# A helical minibinder on a CheW-like domain

The surface covered by the binder in this study is a patch of strands and neighboring loops on a CheW-like domain protein from Zetaproteobacteria. The binder has 78 residues and two helices. All structures and binding effects described here are computed, not measured in a laboratory.

Target sequence: MQTAKDIEQMRDQDDMLHVIVGGKDVLLRSTQIKEVVRPGALTAVPMAPDHLIGLANIHGQIVCIINVGKVSSLPSPSLHATARTRLLMLRHPVMHVGIWVDEVKRMQKIDRDLIAQSTASELYGNVAQLEHDGLDYALLDCSQLLQK

Starting binder: FDDDDVDVSGLSPSQLRRFRQKVRRYRRWARRVVRRYRAAGDEEEARDWAYHMRYVARFLYEWMVAQLLEEDDDDDDQ

Each mutant is built on, and compared with, the best design so far, called the template. Mutations always refer to the binder. The first template is the starting binder, which has no reliably modelled position on the target.

## 1. Positions 25, 26 and 60

With arginine 25 to lysine, tyrosine 26 to arginine and leucine 60 to glycine, engagement with the target likely fades. Neither design docks convincingly, so contacts offer no explanation. Glycine generally destabilizes helices and may do so in the binder's second helix.

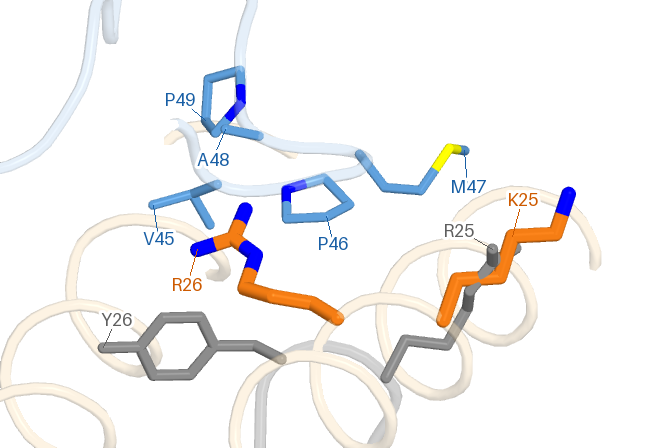
Tyrosine 26 to arginine and arginine 25 to lysine near target residues Val45 to Pro49, with old side chains gray, new ones orange and the target's residues blue. Only one of the repeated predictions is pictured each time, with dashes for its possible hydrogen bonds; the text goes by what most predictions agree on, which may be fewer bonds.

## 2. Positions 25, 49 and 60

Relative to the template, arginine 25 to glutamate, tryptophan 49 to glutamine and leucine 60 to isoleucine weaken the predicted association. A charge is reversed and a large aromatic ring removed, but with placement still uncertain, no cause can be assigned.

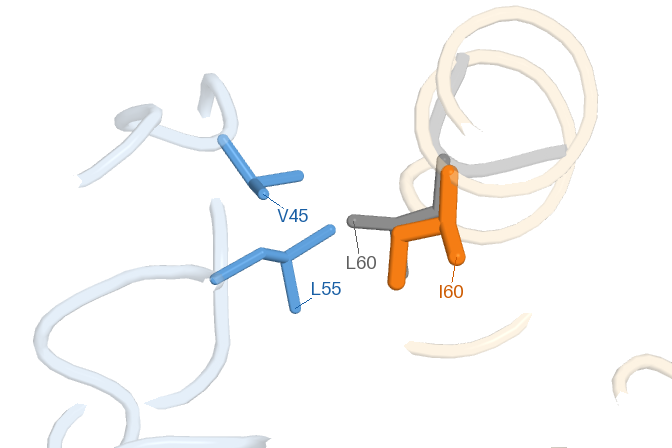
Leucine 60 to isoleucine near target Val45 and Leu55, with the old binder laid onto the new pose.

## 3. Positions 29 and 67

Calculations indicate that tryptophan 29 to phenylalanine and glutamine 67 to valine together disfavor complex formation. One side chain shrinks in each helix, and there is again no dependable interface to interpret.

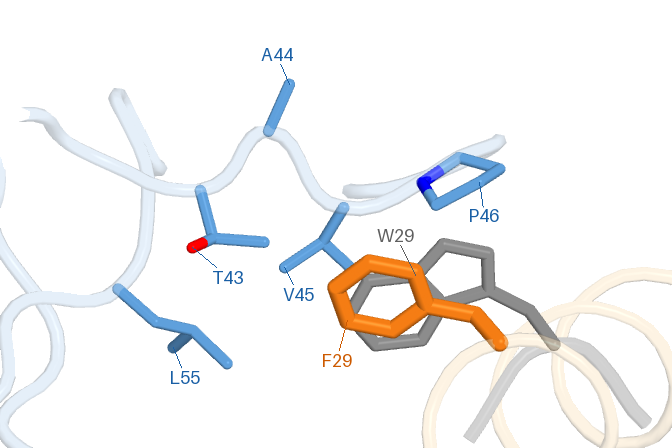
Tryptophan 29 to phenylalanine near target residues Thr43 to Pro46 and Leu55.

## 4. Positions 48, 52 and 60

After aspartate 48 to leucine, histidine 52 to tyrosine and leucine 60 to lysine, predicted binding is worse than the template's. All three lie in the second helix, and redistributing its charged and oily groups leaves the docking unresolved.

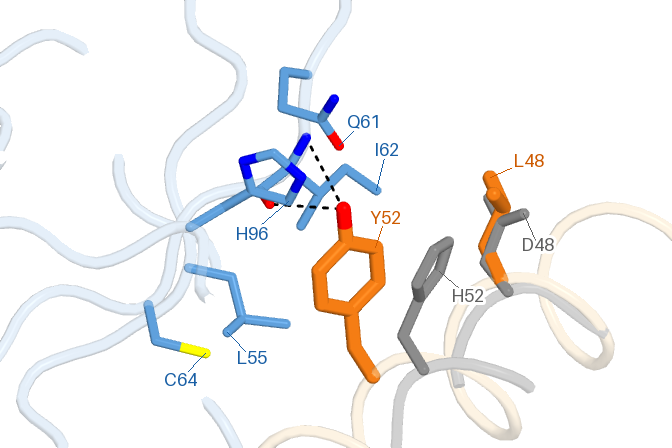
Histidine 52 to tyrosine and aspartate 48 to leucine near target Leu55, Gln61, Ile62 and His96, with the old binder laid onto the new pose.

## 5. Positions 25 and 49

Introduced together, arginine 25 to tryptophan and tryptophan 49 to glutamine impair modelled binding. The first helix gains an indole ring and the second loses one, without producing a credible complex. The starting binder remains the template.

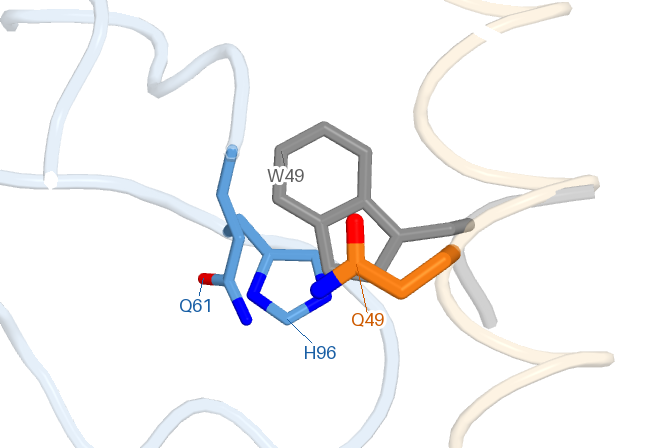
Tryptophan 49 to glutamine near target Gln61 and His96, with the old binder laid onto the new pose.

## 6. Positions 52, 54 and 55

This mutant combines histidine 52 to glutamine, arginine 54 to proline and tyrosine 55 to arginine. It is predicted to bind far more strongly and becomes the template.

A defined interface now appears. In the second helix, Gln52 hydrogen-bonds to the backbone of target Gly60 and Ile62 and rests against target Gln61 and Ile62. Binder Arg55 only grazes target Ile62 and His96, while binder Pro54 makes no lasting contact. Glutamine's flexible amide suits exposed backbone groups and plausibly anchors the helix, though its effect is not isolated.

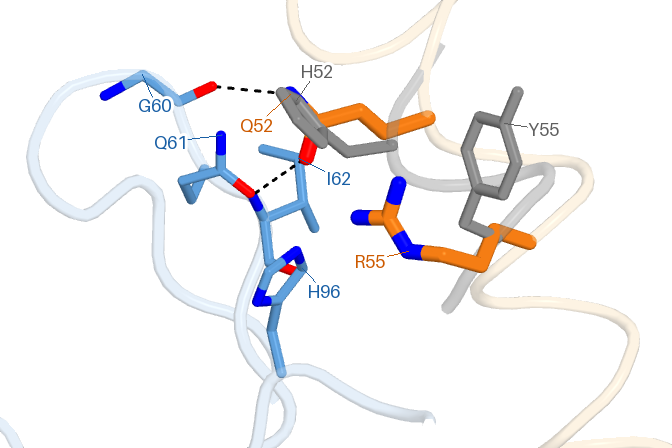
Histidine 52 to glutamine and tyrosine 55 to arginine beside target Gly60, Gln61, Ile62 and His96.

## 7. Positions 22 and 48

With lysine 22 to arginine and aspartate 48 to leucine, engagement likely remains steady, and the template is kept. Either basic residue at binder position 22 leans on target Met47. Binder Leu48 gives up aspartate's hydrogen bond to target Asn57 but lies against Asn57, Gly60 and Ile62. This added packing may offset the lost bond, along with packing lost by binder Glu45 and Gln67.

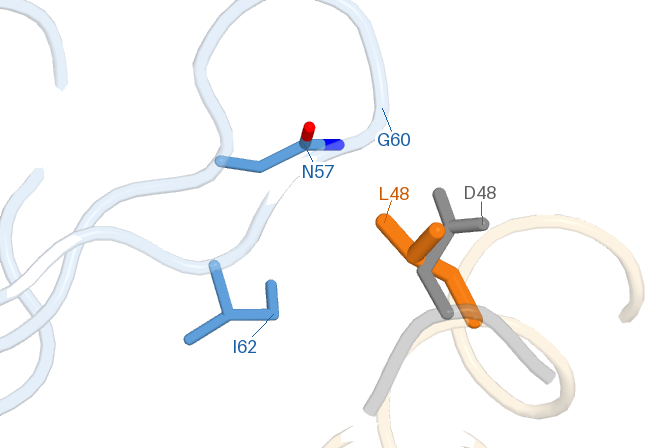
Aspartate 48 to leucine beside target Asn57, Gly60 and Ile62.

## 8. Positions 49 and 67

Tryptophan 49 to leucine and glutamine 67 to methionine greatly weaken the predicted association. In the template, binder Trp49 spans target Thr43, Leu55 and Ile62, and binder Gln67 meets target Pro49. The mutant no longer docks reliably. Leucine may be too small to cover that largely nonpolar patch, although the methionine could share responsibility.

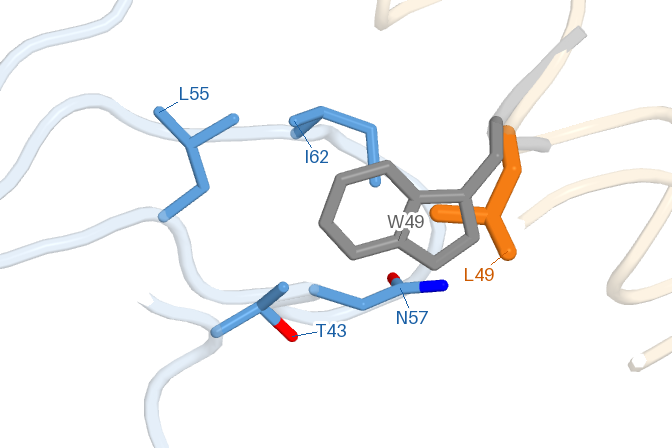
Tryptophan 49 to leucine near target Thr43, Leu55, Asn57 and Ile62, with the mutant laid onto the template's pose.

## 9. Positions 25 and 59

Calculations indicate that arginine 25 to proline and phenylalanine 59 to leucine are roughly neutral toward complex formation, so neither is carried forward. Binder Pro25 only brushes target Met47, on which arginine rested. Binder Leu59 keeps phenylalanine's contact with target Met95 but not with Val94. Meanwhile, binder Trp29 gains a hydrogen bond to the backbone of target Ala44. Neither original side chain appears essential.

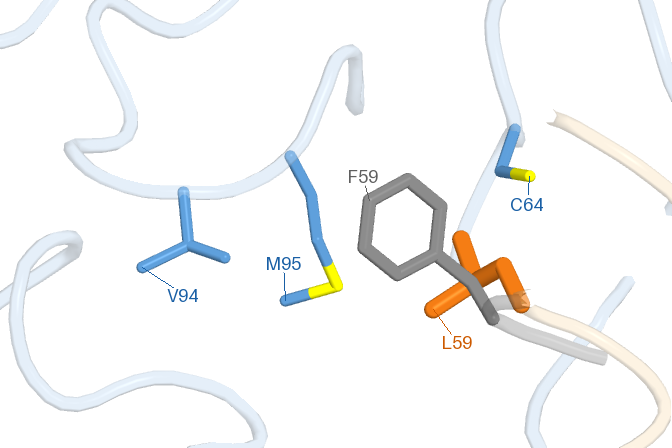
Phenylalanine 59 to leucine near target Cys64, Val94 and Met95.

## 10. Positions 22 and 52

After lysine 22 to serine and glutamine 52 to serine, predicted binding is far worse than the template's. Binder Ser22 still touches target Met47. Binder Ser52 touches only target Ile62 and forms none of glutamine's backbone hydrogen bonds, probably because it is too short. The binder shifts, separating its Val56, Trp63 and Gln67 from target Ile62, Leu146 and Pro49, respectively.

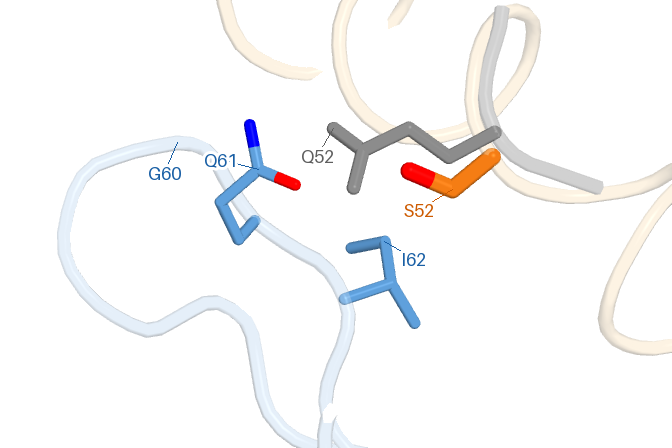
Glutamine 52 to serine beside target Gly60, Gln61 and Ile62.

## 11. Positions 43, 48 and 52

Together, glutamate 43 to aspartate, aspartate 48 to arginine and glutamine 52 to histidine severely impair modelled binding. The complex loses its defined arrangement. Binder Glu43 had no steady partner, whereas binder Asp48 bonded to target Asn57 and binder Gln52 to the target backbone. Histidine's rigid ring may not reproduce the amide's geometry, and arginine may crowd the neighboring site.

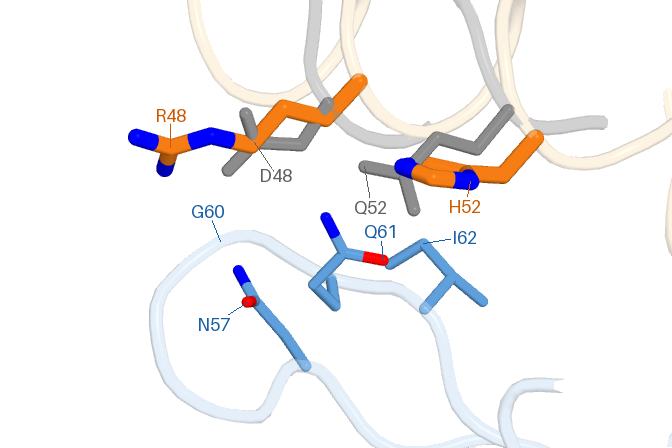
Glutamine 52 to histidine and aspartate 48 to arginine near target Asn57, Gly60, Gln61 and Ile62.

## 12. Positions 29, 48 and 66

This mutant carries tryptophan 29 to tyrosine, aspartate 48 to phenylalanine and alanine 66 to aspartate. It is predicted to bind far more weakly than the template.

Binder Tyr29 trades tryptophan's contacts with target Thr43 and Val45 for Ala44 and Met47, and bonds to the Ala44 backbone. Binder Asp66 loses alanine's faint touch on target Lys148. Binder Phe48 spreads over target Asn57 and Gly60 to Ile62, while binder Gln52 loses its bond to Gly60. The tolerated Leu48 also lacked aspartate's hydrogen bond, so the ring's disturbance of Gln52 is a likelier explanation.

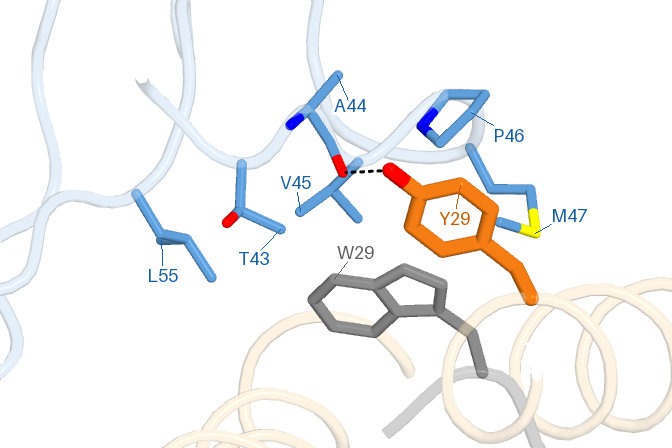
Tryptophan 29 to tyrosine beside target residues Thr43 to Met47 and Leu55.

## 13. Positions 25 and 45

With arginine 25 to glutamate and glutamate 45 to arginine, engagement likely fades sharply. Binder Glu25 preserves the contact with target Met47. Binder Arg45 finds no stable partner, whereas glutamate packed against target Asn57 and accepted a hydrogen bond, a role arginine cannot fill. That loss may outweigh a new bond from binder Gln52 to target Gln61, though either charge reversal could contribute.

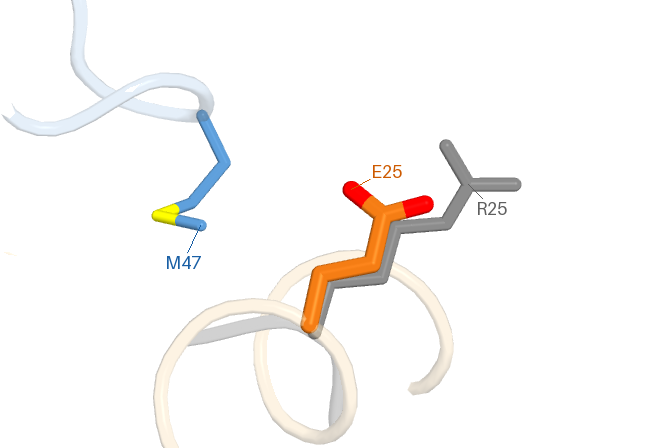
Arginine 25 to glutamate beside target Met47.

## 14. Positions 59 and 78

Phenylalanine 59 to glutamine and glutamine 78 to aspartate strengthen the predicted association, and this mutant becomes the template. Binder Gln59 retains target Met95 but releases Val94, and the binder's terminal residue 78 stays free of the target. Binder Trp63 loses Met95, while binder Trp29 gains a bond to the target's Ala44 backbone. That bond also arose in the neutral Leu59 mutant, so contacts do not readily explain the gain.

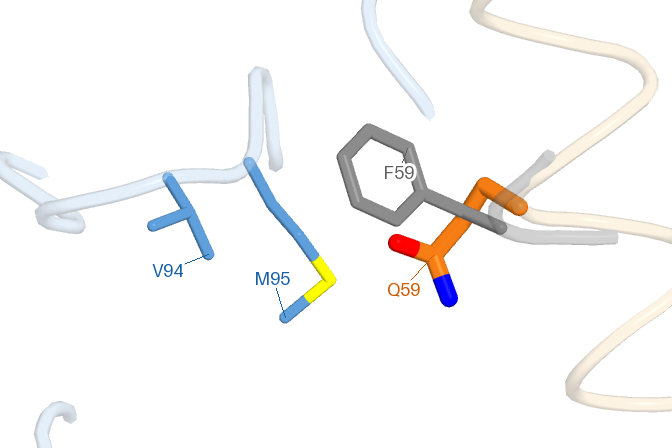
Phenylalanine 59 to glutamine beside target Val94 and Met95.

## 15. Positions 26 and 29

Calculations indicate that tyrosine 26 to phenylalanine and tryptophan 29 to phenylalanine favor complex formation, and both enter the template.

These first-helix residues give up their backbone hydrogen bonds: Tyr26 to target Pro46, Met47 and Ala48, and Trp29 to target Ala44. Binder Phe26 now touches only target Val45, binder Phe29 covers target Thr43 through Pro46, and binder Trp63 regains target Met95. Nonpolar rings may simply fit this loop better. Phe29 also appeared in the unfavorable third mutant, but with a different partner mutation and no settled interface.

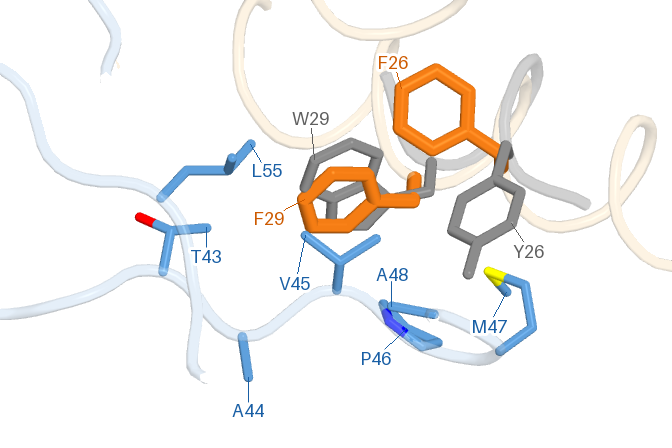
Tryptophan 29 and tyrosine 26, each to phenylalanine, beside target residues Thr43 to Ala48 and Leu55.

## 16. Positions 45 and 52

After glutamate 45 to leucine and glutamine 52 to arginine, predicted binding is far worse than the template's. No trustworthy placement survives. Leucine cannot hydrogen-bond to target Asn57, and arginine is probably too long to replace glutamine against the backbone of target Gly60 and Ile62. Either change might account for the loss.

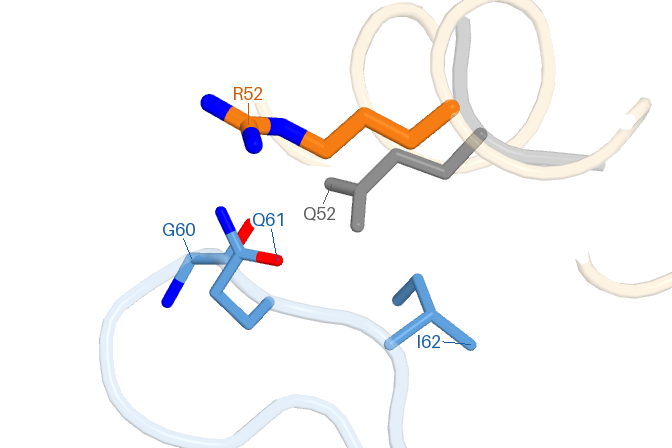
Glutamine 52 to arginine near target Gly60, Gln61 and Ile62, with the mutant laid onto the template's pose.

## What the target wants from a binder

The best design is mutant 15, which also carries the mutations of mutants 6 and 14. It has a confidently modelled interface and is predicted to bind far better than the start.

Final binder: FDDDDVDVSGLSPSQLRRFRQKVRRFRRFARRVVRRYRAAGDEEEARDWAYQMPRVARQLYEWMVAQLLEEDDDDDDD

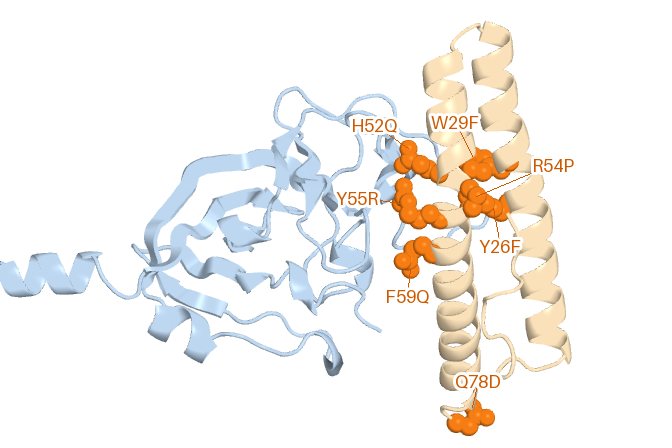
The whole final complex, with the target pale blue, the binder pale orange and side chains that differ from the start as orange spheres.

The predictions favor hydrogen bonds from the second helix to the target's strands and adjoining loops. Binder Gln52 engages the backbone of target Gly60 and Ile62, and binder Glu45 and Asp48 engage target Asn57. In the final model, binder Arg55 also bonds to target His96 and the Ile62 backbone.

Around these, the predictions favor aromatic cover. Binder Trp49 lies on target Thr43, Leu55 and Ile62, and binder Phe26 and Phe29 lie on the target loop from Thr43 to Pro46. Binder Trp63, never varied, reaches target Pro49, His51, Cys64, Ile66, Met95 and Leu146. Binder positions 22, 25 and 59 appear more permissive.

The predictions discourage replacing the binder's Gln52, Glu45 or Trp49, or placing arginine or phenylalanine at its position 48, where leucine is tolerated. Since every mutant combines mutations, each of these preferences remains an inference.